# Mutations in a minibinder against a KilA-N domain-containing protein

Target, a KilA-N domain-containing protein: MVKINANGKEISLLANNTDYVSLTDIAKYRNPDAPADIIKNWMRSRNTIEFLGAWEKINNENFKLVEFDQFRSEAGLNGFVLSPQKWIKSTNAIGITSQSGRYGGTFAHSDIAFEFASWLSPEFKLYIIQDYQRLKQEEAHKEQIEWKVNRYLTKANYTLQTDAIKENIVPTLQPSQISYAYASEADVINVALFGMTAKNYKKAYPTKEGNQRDNASIEQLLVLNNLQGLNAEMIKQGLSQSNRLTELNRIAKEQLEVLYRNNQKALENLKRLNDK

Starting minibinder: MTEEQKEELLELVQDALDELLDVQADDDSEGNVFEANDDAAGLAAEFLEENDIEDADEWLAVLYPDGDTVIFALVNEEGAEVIARIKIKDFLQ

Backbone model:
Amino acid sequence: MVKINANGKEISLLANNTDYVSLTDIAKYRNPDAPADIIKNWMRSRNTIEFLGAWEKINNENFKLVEFDQFRSEAGLNGFVLSPQKWIKSTNAIGITSQSGRYGGTFAHSDIAFEFASWLSPEFKLYIIQDYQRLKQEEAHKEQIEWKVNRYLTKANYTLQTDAIKENIVPTLQPSQISYAYASEADVINVALFGMTAKNYKKAYPTKEGNQRDNASIEQLLVLNNLQGLNAEMIKQGLSQSNRLTELNRIAKEQLEVLYRNNQKALENLKRLNDK
Amino acid sequence: MTEEQKEELLELVQDALDELLDVQADDDSEGNVFEANDDAAGLAAEFLEENDIEDADEWLAVLYPDGDTVIFALVNEEGAEVIARIKIKDFLQ
Repeated sequence: MVKINANGKEISLLANNTDYVSLTDIAKYRNPDAPADIIKNWMRSRNTIEFLGAWEKINNENFKLVEFDQFRSEAGLNGFVLSPQKWIKSTNAIGITSQSGRYGGTFAHSDIAFEFASWLSPEFKLYIIQDYQRLKQEEAHKEQIEWKVNRYLTKANYTLQTDAIKENIVPTLQPSQISYAYASEADVINVALFGMTAKNYKKAYPTKEGNQRDNASIEQLLVLNNLQGLNAEMIKQGLSQSNRLTELNRIAKEQLEVLYRNNQKALENLKRLNDK
Repeated sequence: MTEEQKEELLELVQDALDELLDVQADDDSEGNVFEANDDAAGLAAEFLEENDIEDADEWLAVLYPDGDTVIFALVNEEGAEVIARIKIKDFLQ
């Protein structure tokens, strides 16, 4: 279950769509014992119904306008009661949804959830917005890394390296030397980029989860991909492992320096804007 | 190494071995063969040290493809000890 943290309070997001935020958890900030009543009170307001209707008109081609107009005309009148379930069923709304079960509740699109949070407490709205934006930036960043890694670190790149070893190194070896050659070649890029073998990394950081590639920066992962292609080509050209390691290490340092310098400039610019 | 220790080591690296086998068997696999080999190398190094295997520092662990099989071996300059040979066909069963 994906969650945001608003001033120490955990607010759930919908498991299959993190654009949706738990109104139930937000309501618990005000009253942990009766969140459904808080939501129902919010939905009695004419301003709330107008906002919900405006959102659905923009985002939902299947929104039932006649049924909405009836609720709008009744909102704010004495005796008017509206639950999320009745709103959804009557108007075919998609901006609010219900999920059954232990971890269920009422969820709403972030736009609607922020309006609800503002109705409860403008201060709490700010906390929710800030952490939601952090989460969305992290999701976009992770998706970009995963896409780039998957595109460049594919079966094809692995096959290019192992084929280069098989075609250019193995024929010069005795059969008993072949496995050692593959073992030695597996770490050439690790040493060139990270300064240590996978074995030595695990020895140096025995309690750290993941290998050195799992813990690499985005800049290191980009350089890793470039080195894989270069190494395979250098093998085909007949360069010795020692010479390839030296050259790959030099290239890695140059590429990392450029990538880190550019990121520092971007971070400095963002920092200055935020400090204003 | 004893046969029991080899079985323990194989069990320890099984996830990494399965990841490499899956990628070798299926072009659409999301596995990362470079990460699988690094994981196996690190886990094997830790295992050899914790079990006081003679010359633990000299042994390297490697996962690599050899035709229709994937090989997991411990190697040094003198030779290799193959821990597992898994046919890709048998993995897909």

All structures and binding outcomes here were computed, and none was measured experimentally.

Mutant 1. Changing the binder's tyrosine 64 to isoleucine, in the first strand, made predicted affinity fall sharply. Tyr64 had lain against the target's Ser179 and Tyr182 and hydrogen-bonded to Ser179, whereas the mutant could not be placed reliably on the target. Isoleucine has neither a ring nor a hydroxyl, and that combination probably mattered. The starting design remained the running best.

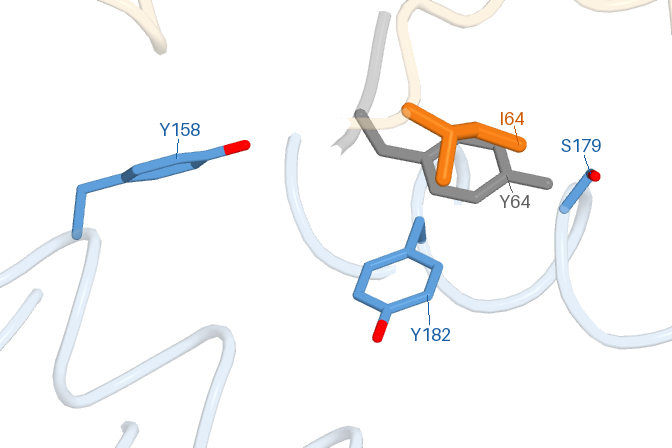
Tyrosine 64 to isoleucine, with the old side chain gray, the new one orange, and target residues Tyr158, Ser179 and Tyr182 blue. Dashes in these pictures mark polar contacts in a single prediction; the text follows the consensus of the predictions, so the two can differ.

Mutant 2. Valine 33 to leucine, valine 75 to leucine and alanine 80 to leucine together gave a far poorer predicted binder, with no dependable binding position. Val33, in the second helix, had touched target Tyr158; Val75, in the second strand, had rested on target Ser179 and Tyr180; and Ala80, in the third strand, had grazed Ser179. Each mutation added bulk, so crowding was plausible, though it could not be traced to one site.

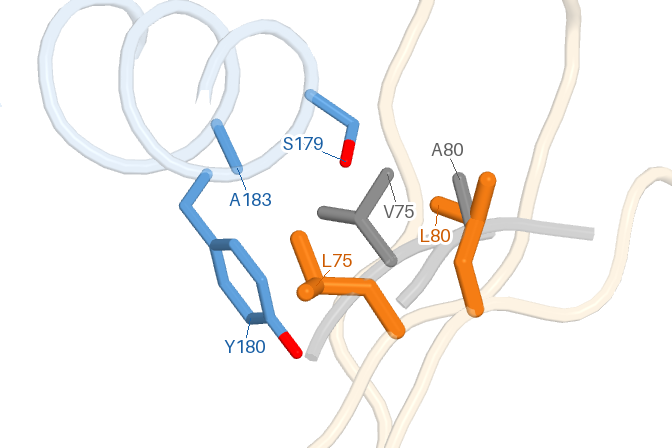
Valine 75 to leucine and alanine 80 to leucine, beside target Ser179, Tyr180 and Ala183.

Mutant 3. With phenylalanine 34 to glutamine, aspartate 39 to threonine and alanine 45 to aspartate, all in the second helix, computed binding went down steeply. Phe34 had covered a broad target patch including Asn157, Tyr158, Arg213 and Gln228. Asp39 had hydrogen-bonded to target Asn211, and Ala45 had touched target Lys199. The new contacts were uncertain; losing the large hydrophobic ring was a likely cause, but the other mutations may have contributed.

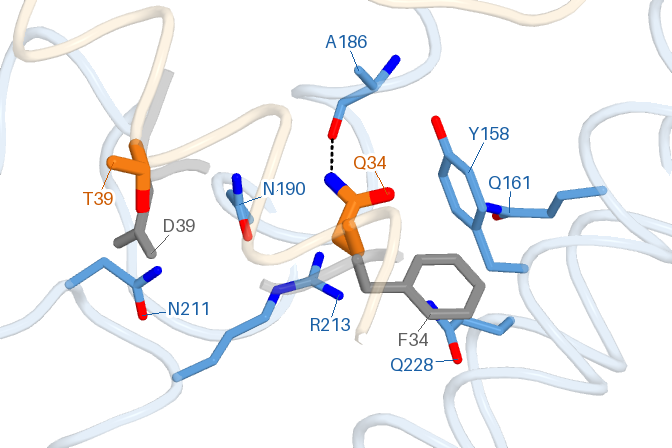
Phenylalanine 34 to glutamine and aspartate 39 to threonine, among target residues including Tyr158, Asn211, Arg213 and Gln228.

Mutant 4. Mutating glutamate 35 to serine, in the second helix, increased predicted affinity. Glu35 had leaned on target Arg213 but held its negative charge near target Asp214. Ser35 kept the backbone hydrogen bond to target Asn211 and added hydrogen bonds to Asn211 and Asp214. A small, neutral hydroxyl apparently replaced repulsion with a favorable pairing. This mutant became the running best.

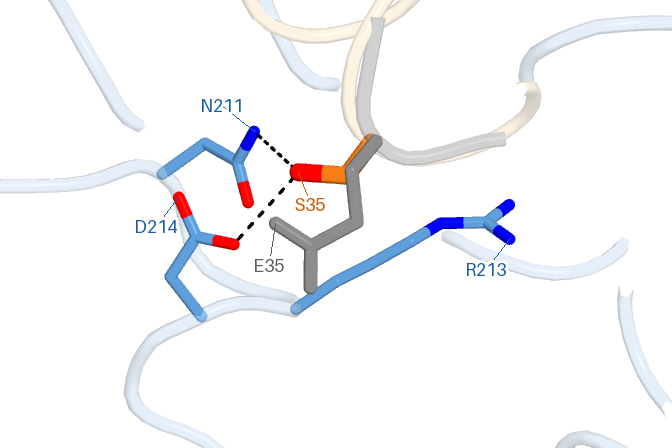
Glutamate 35 to serine, with target Asn211, Arg213 and Asp214.

Mutant 5. When glycine 31 to aspartate, phenylalanine 34 to tyrosine and tyrosine 64 to histidine were combined, the modelled interface deteriorated severely, leaving no trustworthy arrangement. Gly31, in a loop, had made no consistent target contact, though glycine permits unusual backbone shapes. Phe34 and Tyr64 had both lain against the target, so an extra hydroxyl on one or a shorter side chain at the other may have fitted badly.

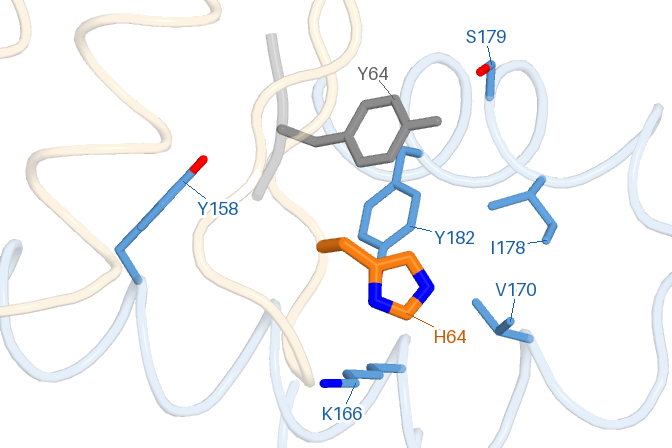
Tyrosine 64 to histidine, overlaid on the earlier design's pose, near target residues including Tyr158, Ser179 and Tyr182.

Mutant 6. The single mutation of aspartate 38 to lysine, in the second helix, greatly decreased predicted affinity. Despite lying near the target's acidic Asp187, Asp38 had formed a salt bridge with target Arg213 and a hydrogen bond with target Asn190. The mutant had no convincing placement, presumably because reversing the charge turned attraction to Arg213 into repulsion.

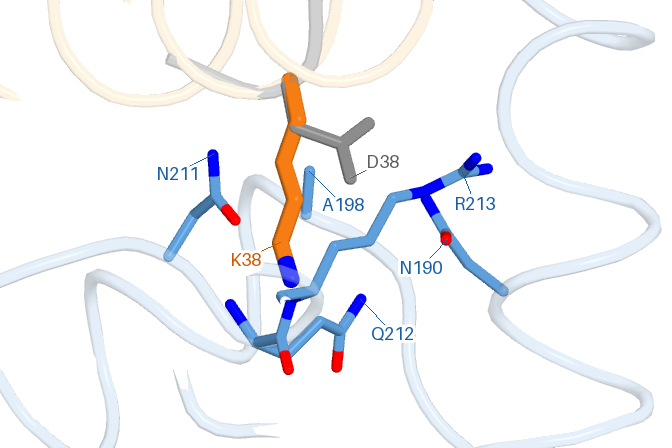
Aspartate 38 to lysine, overlaid on the earlier design's pose, with target residues including Asn190, Asn211 and Arg213.

Mutant 7. Asparagine 37 to tyrosine, leucine 60 to serine and tyrosine 64 to phenylalanine produced a much poorer predicted binder, whose contacts could not be assigned. Asn37, in the second helix, had only brushed target Ala186, while Leu60, in the first strand, had rested on target Ala183. Added bulk at 37, lost hydrophobic contact at 60 or the missing hydroxyl at 64 could each have been responsible.

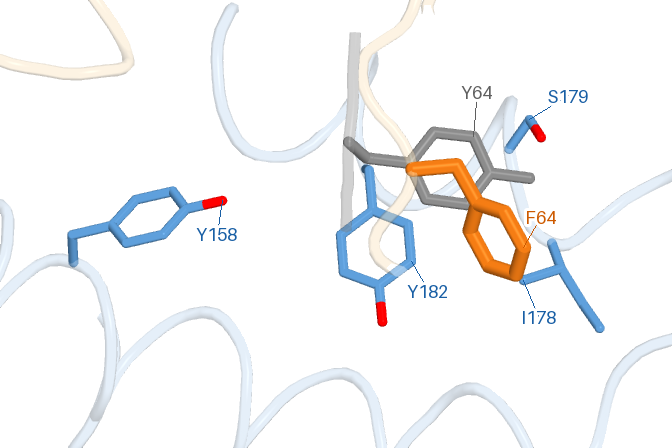
Tyrosine 64 to phenylalanine, beside target Tyr158, Ile178, Ser179 and Tyr182.

Mutant 8. On changing valine 33 to proline, predicted affinity rose substantially. Pro33 lay against target Tyr158 as valine had, and the binder's loop residue Glu30 gained a contact with target Trp147. Proline restricts the backbone and often suits the beginning of a helix, so it may have steadied the second helix and the preceding loop. This mutant, carrying Ser35 and Pro33, became the running best.

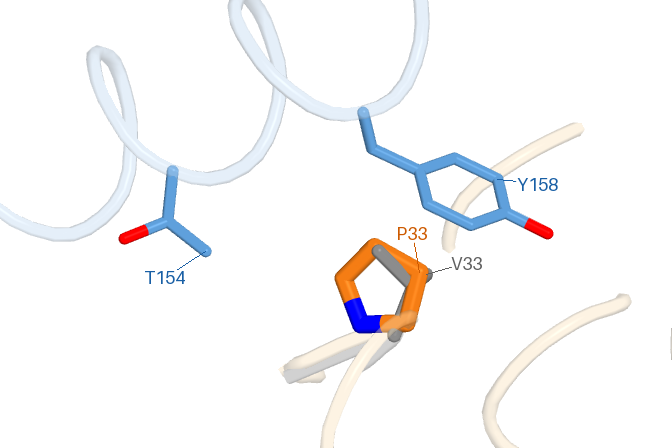
Valine 33 to proline, with target Thr154 and Tyr158.

Mutant 9. Combining aspartate 57 to tyrosine, tyrosine 64 to asparagine and proline 65 to methionine sent computed binding far down. Asp57, in a loop, had made a backbone hydrogen bond to target Lys199 and a salt bridge with target Lys203. Pro65, following Tyr64 in the first strand, had touched target Tyr158 and Thr162. No reliable complex emerged; disruption of the neighboring strand contacts was one possible reason.

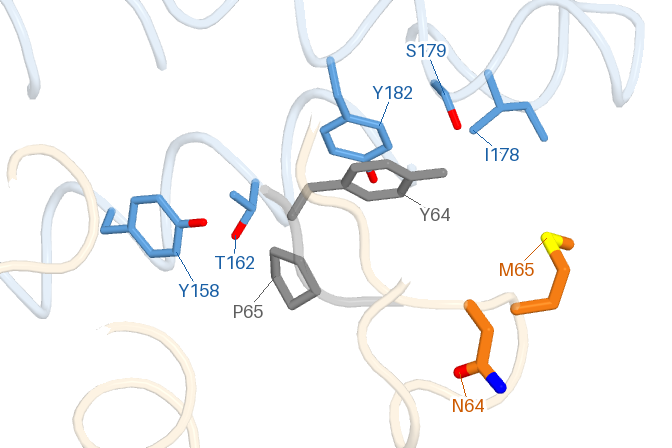
Proline 65 to methionine and tyrosine 64 to asparagine, overlaid on the earlier design's pose, near target residues including Tyr158, Thr162 and Tyr182.

Mutant 10. Aspartate 57 to glycine left predicted affinity essentially unchanged. The salt bridge with target Lys203 disappeared, but the hydrogen bond to target Lys199, made through the backbone, survived. The bridge therefore seemed to add little, as is common for charge pairs exposed to water. The mutation was not carried forward.

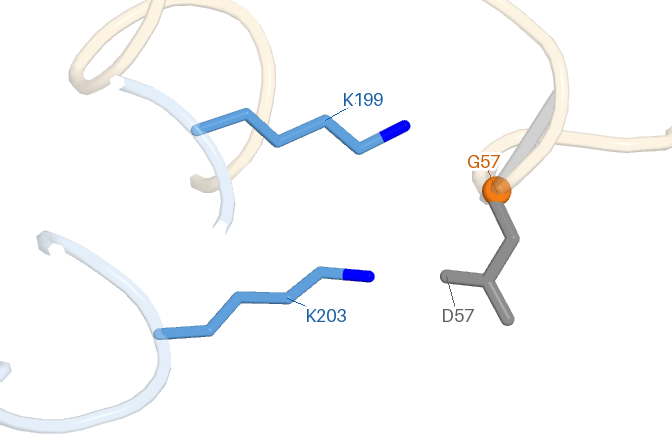
Aspartate 57 to glycine, beside target Lys199 and Lys203.

Mutant 11. With aspartate 57 to arginine, tyrosine 64 to valine and alanine 80 to histidine, the modelled interface deteriorated drastically and the binder's position became uncertain. Losing Tyr64's contacts was a reasonable suspect, given mutant 1. However, arginine could also have repelled target Lys203, and histidine could have crowded target Ser176 and Ser179, which Ala80 had only skimmed.

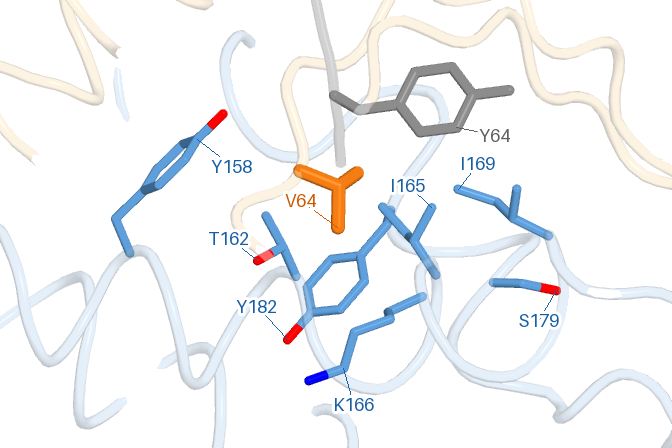
Tyrosine 64 to valine, among target residues including Tyr158, Thr162, Ser179 and Tyr182.

Mutant 12. After leucine 20 to tyrosine, in the first helix, computed binding stayed about level. Tyr20 kept leucine's contact with target Tyr158 and added a hydrogen bond to it, but the binder's Pro65 lost its contact with that same residue. Gain and loss may have cancelled, and the running best kept Leu20.

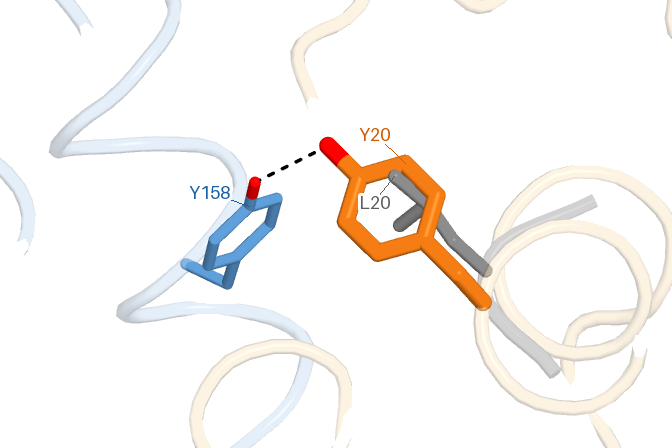
Leucine 20 to tyrosine, next to target Tyr158.

Mutant 13. Changing phenylalanine 34 to leucine decreased predicted affinity. Leu34 still reached the target's Tyr158, Arg213 and Gln228, but no longer Thr154 or Asn157. Hydrophobic character alone thus appeared insufficient: the broad, flat ring spanned a patch that leucine only partly covered. Phe34 was retained.

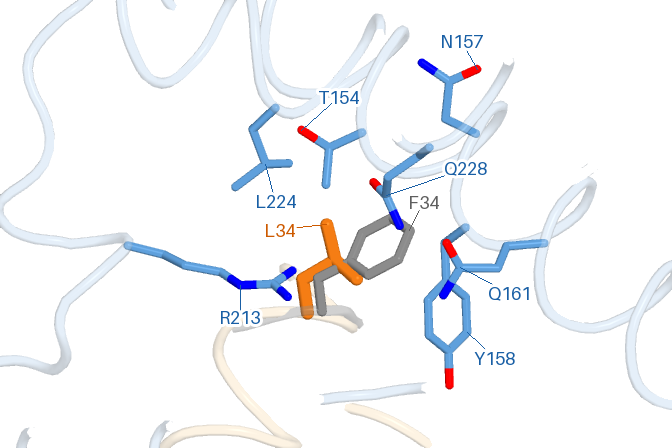
Phenylalanine 34 to leucine, with target residues including Thr154, Asn157, Tyr158, Arg213 and Gln228.

Mutant 14. Aspartate 27 to glutamine, in the loop after the first helix, gave a comparable predicted binder. In the running best, Asp27 held target Lys155 through a backbone hydrogen bond, and Gln27 did the same, which probably explained the tolerance. The mutation was not kept.

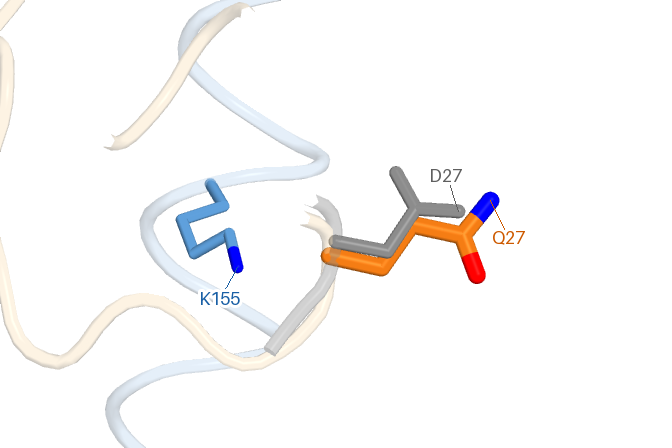
Aspartate 27 to glutamine, near target Lys155.

Mutant 15. With aspartate 57 to glutamate, predicted affinity hardly moved. The longer side chain kept its charge yet lost the salt bridge with target Lys203, while the backbone hydrogen bond to target Lys199 persisted. As with glycine, the bridge looked dispensable. The running best stayed as it was.

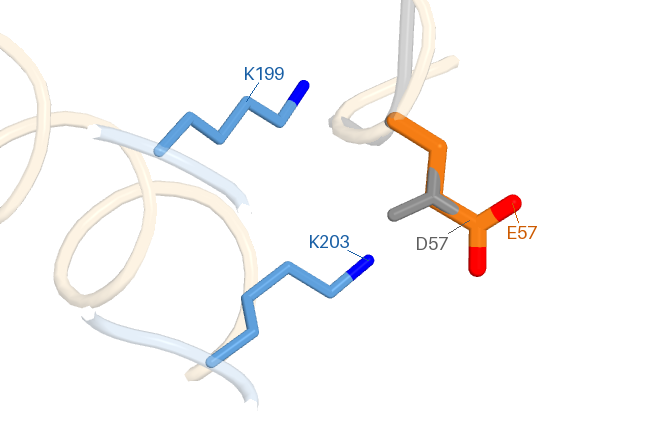
Aspartate 57 to glutamate, with target Lys199 and Lys203.

Mutant 16. Leucine 63 to isoleucine, valine 75 to alanine and glycine 79 to leucine, in the first, second and third strands, made computed binding go up. Their target partners were unchanged: residue 63 grazed Tyr158, 75 rested on Ser179 and Tyr180, and 79 brushed Ser176. Elsewhere, binder Leu60 gained contact with target Tyr180, binder Val62 reached target Ser179, and binder Glu78 formed a backbone hydrogen bond to target Ser176. The smaller alanine perhaps let the sheet settle closer, but none of these mutations was tested alone. All three entered the running best.

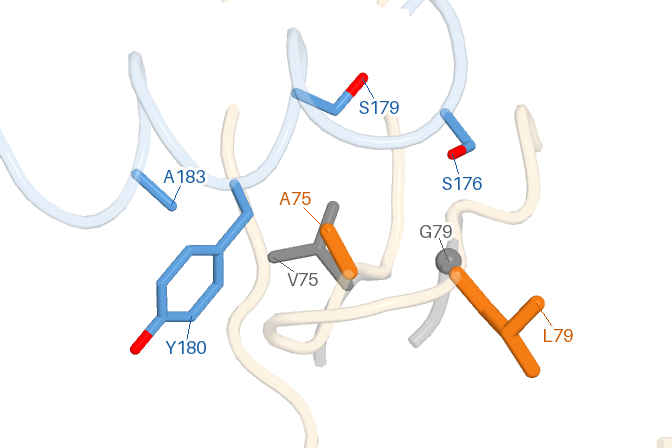
Valine 75 to alanine and glycine 79 to leucine, beside target Ser176, Ser179, Tyr180 and Ala183.

Mutant 17. Glutamate 30 to aspartate, aspartate 39 to asparagine and glutamate 78 to tyrosine caused a large fall in predicted affinity. The original residues had contacted the target's Trp147, Asn211 and Ser176, respectively. Asparagine might have eased the repulsion between residue 39 and target Asp214, but any such benefit was outweighed. Without a credible model of the complex, the cause remained unresolved.

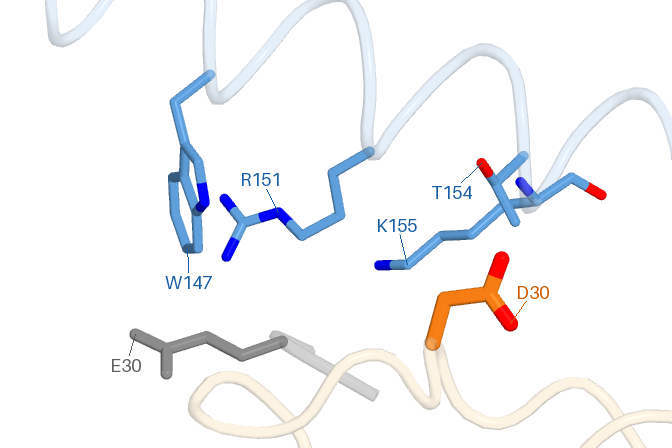
Glutamate 30 to aspartate, overlaid on the earlier design's pose, with target Trp147, Arg151, Thr154 and Lys155.

Mutant 16 was the best overall, a far better predicted binder than the start, with a confidently modelled interface. It carried valine 33 to proline, glutamate 35 to serine, leucine 63 to isoleucine, valine 75 to alanine and glycine 79 to leucine.

Final sequence: MTEEQKEELLELVQDALDELLDVQADDDSEGNPFSANDDAAGLAAEFLEENDIEDADEWLAVIYPDGDTVIFALANEELAEVIARIKIKDFLQ

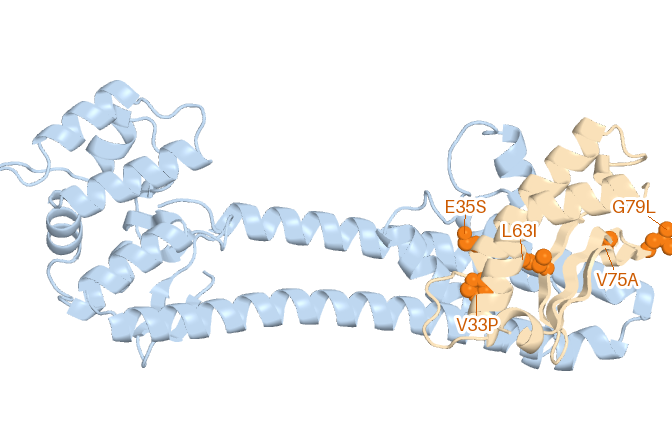
The whole final complex, with the target pale blue, the binder pale orange and side chains that differ from the start as orange spheres.

In the binder's second helix, the predictions favored proline at 33, phenylalanine at 34 across the patch around target Tyr158, a small hydrogen-bonding side chain at 35 facing target Asn211 and Asp214, and aspartate at 38 paired with target Arg213. In the sheet, they favored tyrosine at 64 against target Ser179 and Tyr182, accompanied by nonpolar contacts from Leu60, Val62 and Pro65, and by Ile63, Ala75 and Leu79 as a set. Positions 27 and 57, which bonded through the backbone, tolerated the single mutations tried. The predictions argued against an acid at 35, a positive charge at 38, a smaller side chain at 34 and replacement of Tyr64, since every mutant lacking that tyrosine was a far poorer predicted binder.